Researcher: This site centres on a helical leucine, set between a proline and a tyrosine, in a response regulator from Natrialbaceae. The binder is a 65-residue minibinder.

Target sequence: MADDERTHTVTGSHQRTIVVADDEPLYADAHSRMLADRYDVKTVYSGAAALEAVDDSVDVLLVDRRMPSLSGDELLETLAERGATCRTIVVSAIDPSTDALEVKTDGYLTKPVTQRQLADCIERVLE

Starting binder: SEAEVQRMSVSAIVDPLFEQQRLQEAVRSGEITGEEAEAARRRMRELHRMINAIIRAFQAYRRAQ

A model of the two together, with the target as the first chain:
Amino acid sequence: MADDERTHTVTGSHQRTIVVADDEPLYADAHSRMLADRYDVKTVYSGAAALEAVDDSVDVLLVDRRMPSLSGDELLETLAERGATCRTIVVSAIDPSTDALEVKTDGYLTKPVTQRQLADCIERVLE
Amino acid sequence: SEAEVQRMSVSAIVDPLFEQQRLQEAVRSGEITGEEAEAARRRMRELHRMINAIIRAFQAYRRAQ
């Protein structure tokens, strides 16, 4: 049988890149696990690591407000000053009605959050 | 190892989070109402307390290492 050479073009799938930032590693890992079947997820455990992780390839940053050293509020302020283009979602135990966030964010979720809440918010801010 | 304890602890909070999701959906869709919806809300508060307890236990474990 003569050899049959085939060229296969791999159809690329578009997958959004999400950074999950939370200094409580169980929350960071749980949120990342709940998103991993749908998104390309990078998990970081501090504001400083988040600042290094966010670049032009990141579509959404999920960030906790209370992290030691560099808080989520300070991280968001710094990213805005740098002209970062990713969408931002705060995921926090803090109710925004009782401790207002002074920096702009595209979404705000109050812990505990479910996979559906995370995914719905991500898709909403990316519309 | 700490990594193994962390992985197991994450699994222990993910399961209650999926149970919470199922309960939230049942209440929101109207599948359960009245007394059943009130019971579901009590269960969701219990799941929230369970998740917080697991997180605090892991934090204590890390401090003891």

How do they fit together?

Modeller: The structures and outcomes here are all computed, not measured. Both binder helices meet that leucine, the target's Leu26. The first also runs past the target's Ala30 and Met34 to its stretch from Pro112 to Arg116. Each variant is compared with the parent sequence, the best design so far.

Researcher: What happens with S9D and F18Y?

Modeller: Predicted affinity falls sharply, and the binder cannot be placed reliably. In its first helix, Ser9 originally rests on the target's Leu26, and Phe18 on Met34 and Gln115. A charge beside leucine may be costly, but the mutations are not separated.

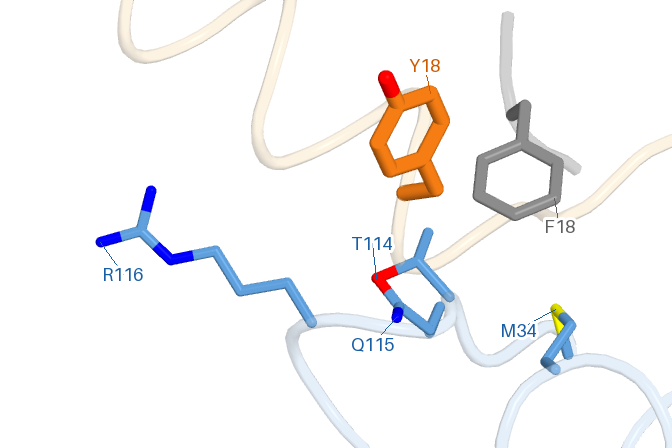
F18Y overlaid on the parent pose near Met34 and Gln115, with the old side chain gray, the new orange and target residues blue. Each close-up shows one of several predicted models, with close polar atoms joined by dashes; some don't hold up in repeat predictions, and the text doesn't count them.

Researcher: And V10A, Q20Y and E31A?

Modeller: That variant ranks far lower. Binder Val10 covers the target's Leu26, Asp29 and Ala30, whereas alanine keeps only Asp29. Tyr20 gains contact with the target's Pro112 and Thr114, but binder Phe58 loses Pro25. Position 31, in the binder's loop, makes no lasting contact either way.

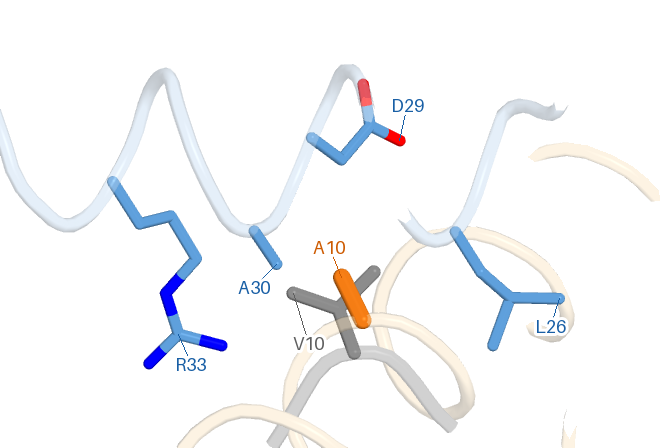
V10A beside target Leu26, Asp29 and Ala30.

Researcher: What about F18R with I51V?

Modeller: Predicted affinity decreases. Arg18 gives up the phenylalanine's contacts with target Met34 and Gln115, suggesting that a ring suits this spot better than a flexible, charged chain. Position 51, in the binder's second helix, merely trades a faint touch on the target's Tyr27 for one on Pro112.

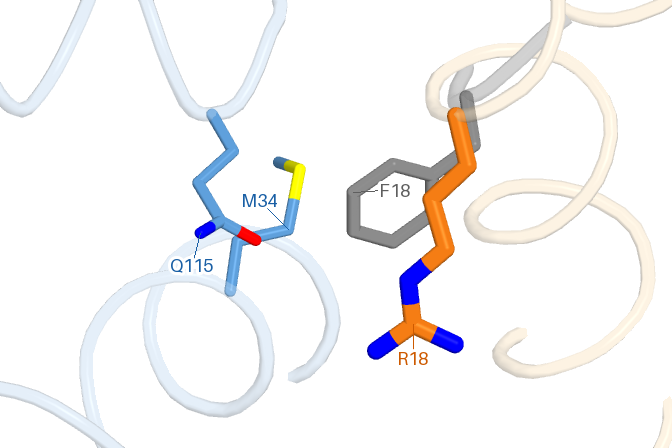
F18R with target Met34 and Gln115.

Researcher: I13T with I51K?

Modeller: The pair is predicted to be strongly deleterious, and no dependable arrangement emerges. The parent's Ile13 lies against target Leu26 and Ala30, with Ile51 near Tyr27. Both mutations bring polarity to a largely nonpolar patch, a plausible cause.

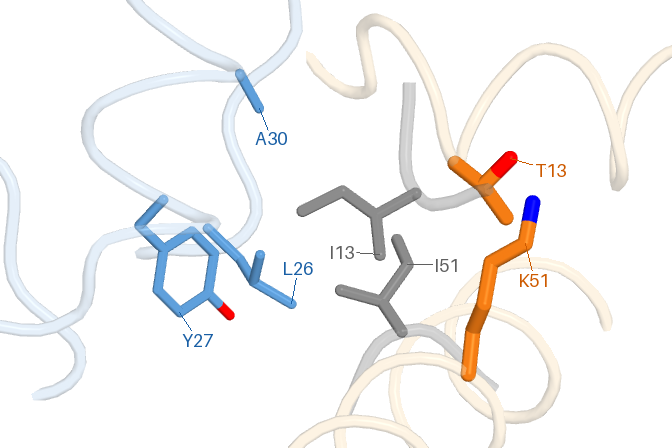
I13T and I51K overlaid on the parent pose near target Leu26, Tyr27 and Ala30.

Researcher: How does F18Y fare with R28L?

Modeller: Predicted affinity rises, and this becomes the parent sequence. Tyr18 preserves the ring's contacts with target Met34 and Gln115. Binder Arg28 sits near the target's Arg116, so neutral leucine, which makes no steady contact, probably relieves repulsion. The tyrosine's tolerance here also casts suspicion on S9D in the first variant.

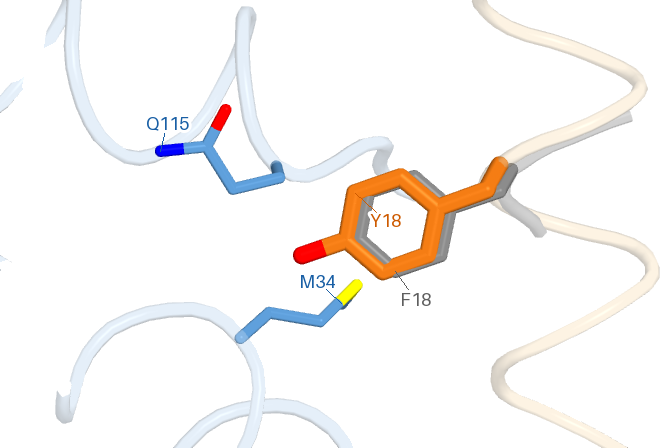
F18Y with target Met34 and Gln115.

Researcher: What do Q20H, I55L and F58K do?

Modeller: They are predicted to destabilize the complex greatly, leaving its geometry uncertain. In the parent, Gln20 only grazes target Pro112, while the second helix sets Ile55 against Glu24, Leu26 and Tyr27, and Phe58 against Pro25 and Leu26. Exchanging that ring for a charge may remove important nonpolar cover.

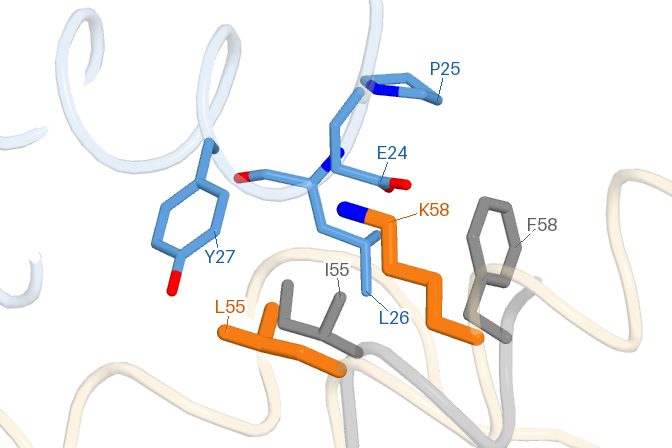
I55L and F58K overlaid on the parent pose near target Glu24, Pro25, Leu26 and Tyr27.

Researcher: Suppose the mutations are V10I, L17V and F58W.

Modeller: Predicted affinity falls steeply, with no trustworthy placement. All three stay hydrophobic, so shape may matter. Binder positions 10 and 58 grow beside the target's Leu26, while position 17, where leucine reaches the target's Met34, shortens.

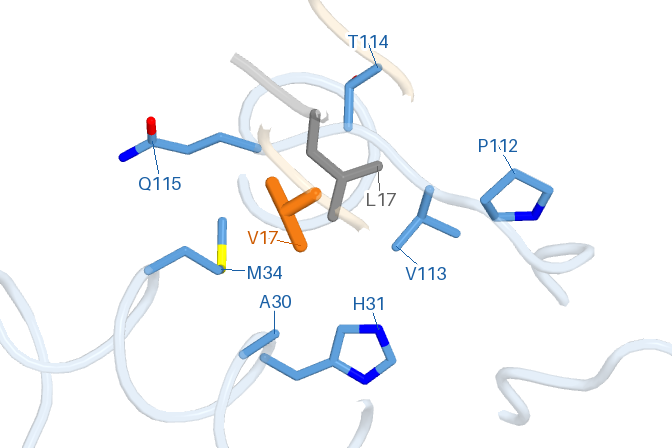
L17V near target Ala30, Met34 and Val113.

Researcher: S9L, V14W and Q24T?

Modeller: This variant ranks much lower, and its position on the target is unresolved. The parent's small Ser9 and Val14 sit against target Leu26 and Ala30, so larger replacements could crowd the helices apart. Binder Gln24 has only glancing contact with Thr114 and Gln117 to lose.

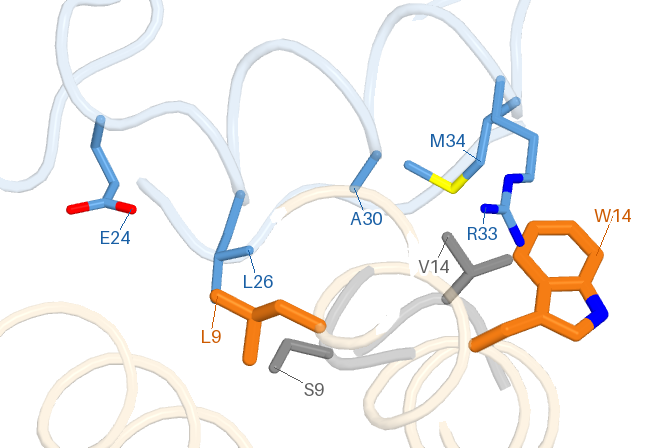
V14W and S9L overlaid on the parent pose near target Leu26, Ala30 and Met34.

Researcher: And Q6D, L17R and Q24F?

Modeller: Predicted affinity decreases greatly, with no credible pose. Binder Gln6 touches the target's Pro25 and hydrogen-bonds to Asp29, which an aspartate would likely repel. Arginine also puts a charge where binder Leu17 meets Met34. Either could contribute, as could Phe24.

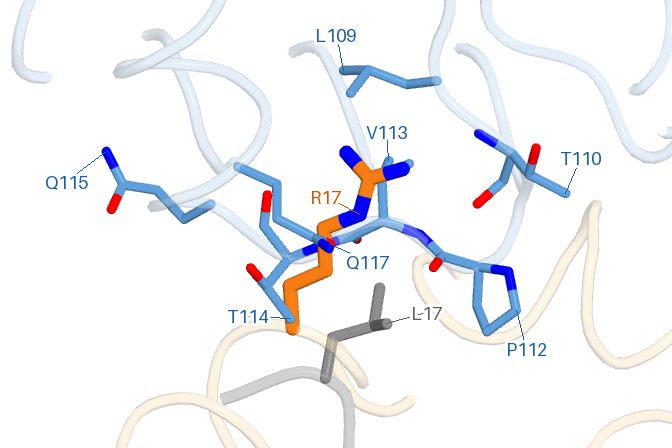
L17R overlaid on the parent pose near target Pro112, Val113, Thr114 and Gln115.

Researcher: What about M8R with Q20Y?

Modeller: The variant ranks higher and becomes the parent sequence. Where binder Gln20 just brushes the target's Pro112, tyrosine lies against both Pro112 and Thr114. Aromatic rings pair well with proline, making this the likelier source of the gain. Neither methionine nor arginine at binder position 8 engages the target steadily.

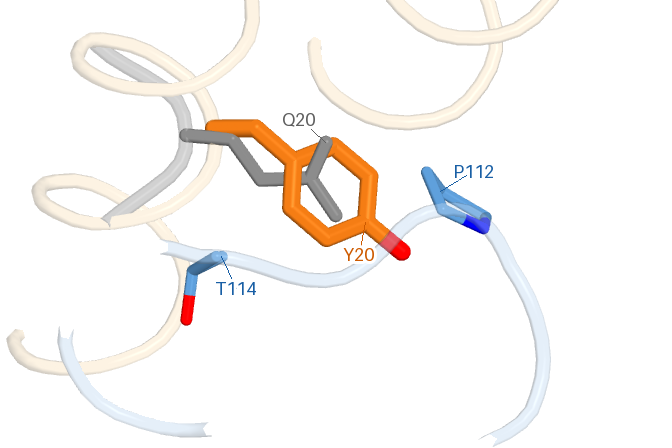
Q20Y with target Pro112 and Thr114.

Researcher: E25D and F58L?

Modeller: Predicted affinity falls a long way. Binder Asp25 retains the salt bridge to the target's Arg116, but Leu58 keeps only Leu26 and misses Pro25. Binder Val10 also loses Leu26, and Tyr20 loses Pro112. New contacts, including a salt bridge from binder Arg62 to Glu24, apparently cannot compensate.

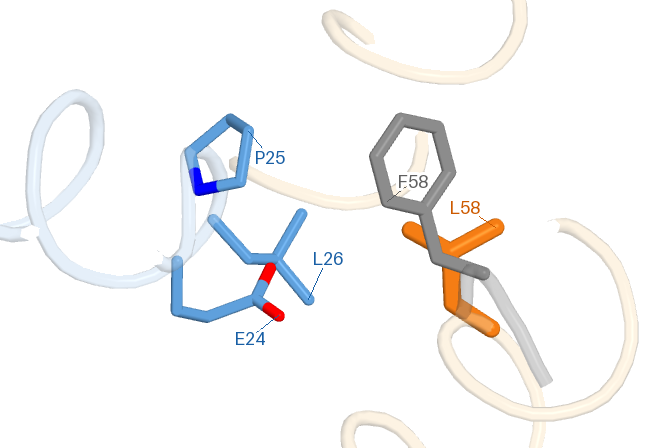
F58L with target Glu24, Pro25 and Leu26.

Researcher: How about S9D with V10A?

Modeller: Together they are predicted to be highly deleterious. Binder Asp9 hardly reaches the target's Leu26, Ala10 holds only Asp29, and Gln6 loses its hydrogen bond to Asp29. Although Ile13 picks up the target's Tyr27, this end of the helix seems to loosen.

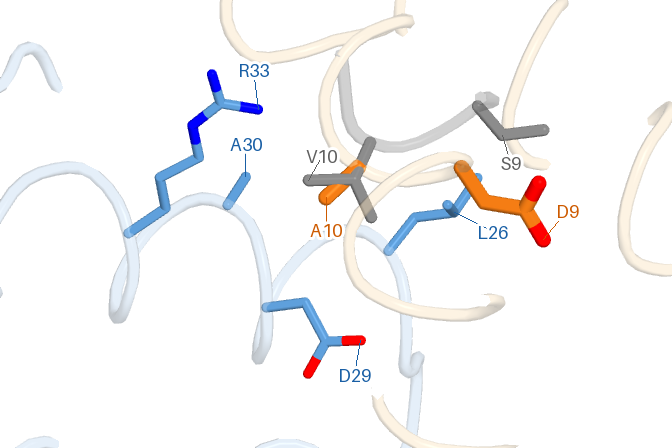
V10A and S9D near target Leu26, Asp29 and Ala30.

Researcher: Y20L and R62V?

Modeller: Predicted affinity decreases sharply, and no pose is well supported. The parent's Tyr20 covers target Pro112 and Thr114, and its Arg62 leans on Pro25. Shorter side chains may forfeit contact at both ends of the site.

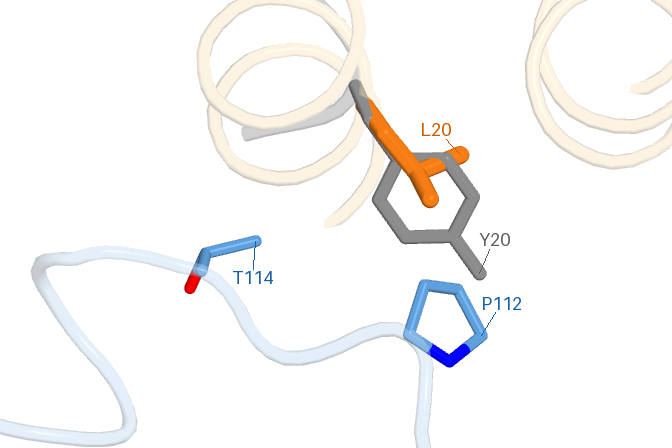
Y20L overlaid on the parent pose near target Pro112 and Thr114.

Researcher: What comes of V10A, P16K and E31A?

Modeller: Predicted affinity increases, and all three enter the parent sequence. Binder Ala10 only skims the target's Leu26, Asp29, Ala30 and Arg33, while Val14 gains Met34. Positions 16 and 31 make no steady contact, so contacts explain little. Removing a proline from the binder's first helix may regularize it. V10A and E31A also appear in the second variant, so their effect may depend on the surrounding sequence.

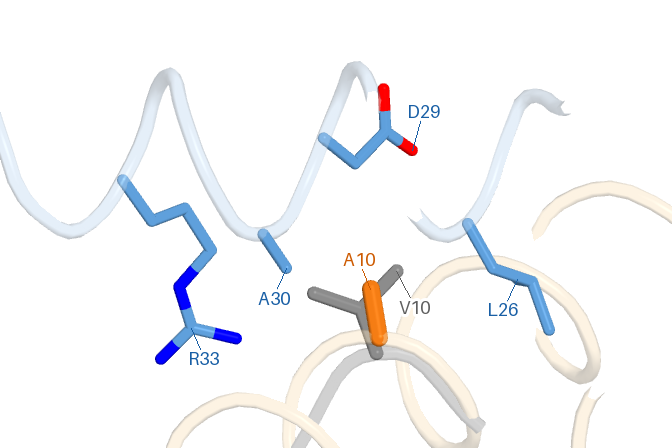
V10A with target Leu26, Asp29, Ala30 and Arg33.

Researcher: And A10V, H48Q and Q59R?

Modeller: The combination is predicted to be neutral, so the parent stays. Binder Val10 regains close contact with target Leu26, Asp29 and Ala30. In the second helix, Gln48 still meets Pro112, and Arg59 turns a hydrogen bond with Glu24 into a salt bridge. Perhaps offsetting this, binder Gln6 and Phe58 lose Pro25, and Ile13 loses Ala30.

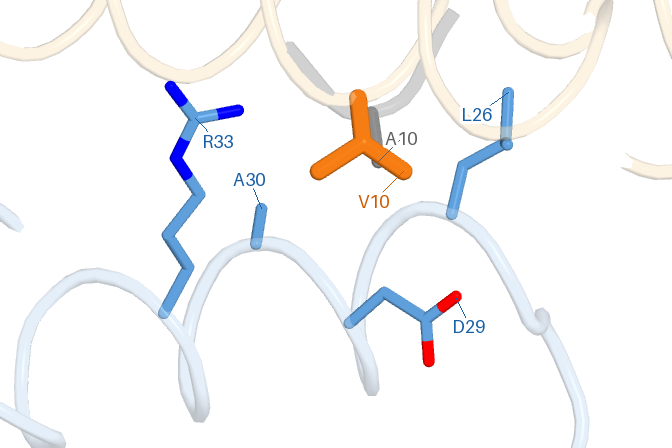
A10V with target Leu26, Asp29 and Ala30.

Researcher: A10I with L17Q?

Modeller: It ranks far lower. Binder Ile10 fits against target Leu26, Asp29 and Ala30, but polar Gln17 only grazes Met34, Val113 and Thr114. Binder Tyr18 loses Met34 too, and Gln6 and Phe58 lose Pro25. Uncovering the methionine is a likely cost.

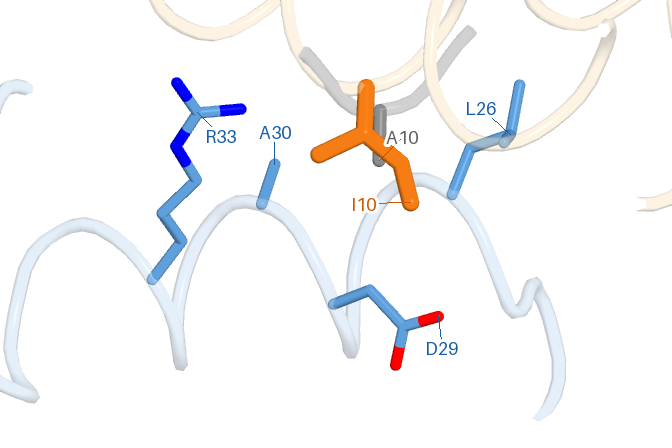
A10I with target Leu26, Asp29 and Ala30.

Researcher: What about S9A, A10V and Y18F?

Modeller: Predicted affinity is essentially unchanged, and the parent is kept. Binder Ala9 still meets the target's Leu26, suggesting that serine's hydroxyl is dispensable. Val10 restores its closer contacts, while Phe18 holds Gln115 but not Met34. Again, binder Gln6 and Phe58 lose Pro25, and Ile13 loses Ala30.

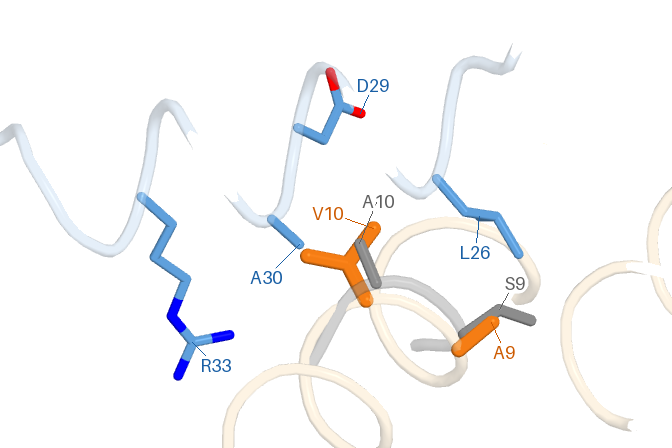
A10V and S9A near target Leu26, Asp29 and Ala30.

Researcher: Which design is best overall?

Modeller: The one carrying M8R, V10A, P16K, F18Y, Q20Y, R28L and E31A. It ranks far above the start, with a confidently predicted interface.

Final binder: SEAEVQRRSASAIVDKLYEYQRLQEAVLSGAITGEEAEAARRRMRELHRMINAIIRAFQAYRRAQ

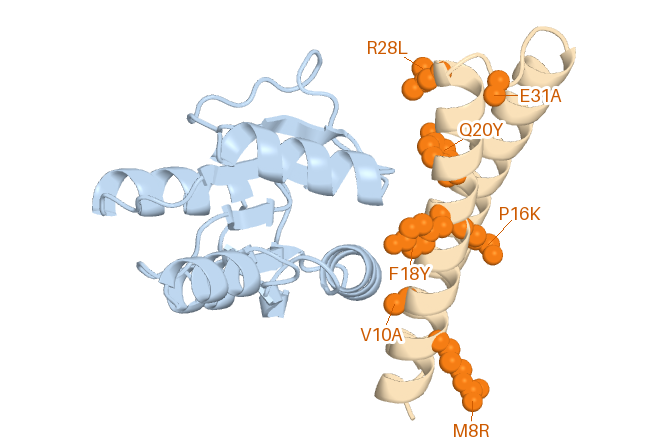
The final complex, with the target pale blue, the binder pale orange and side chains that differ from the start as orange spheres.

Researcher: So what does this target want from a binder?

Modeller: The predictions favor well-fitted nonpolar cover for the target's Pro25, Leu26, Tyr27, Ala30 and Met34, supplied by binder Ile13, Val14, Leu17, Ile51, Ile55 and Phe58. They favor serine or alanine at binder position 9, alanine or valine at 10, an aromatic ring at 18, and tyrosine at 20 over the target's Pro112 and Thr114. A helix without proline at 16 may help.

Around these, the best design keeps polar links from binder to target: Gln6 to Asp29, Ser11 to Arg33, Gln59 to Glu24, Glu25 to Arg116, and Gln21 to Thr114 and the backbone of Gln115 and Arg116.

Because the mutations come in groups, individual effects remain inferences. Still, the predictions argue against positive charge near the target's Arg116, new charges on its nonpolar patch, bulk at binder positions 9 and 14, and replacing binder Leu17 or Phe58.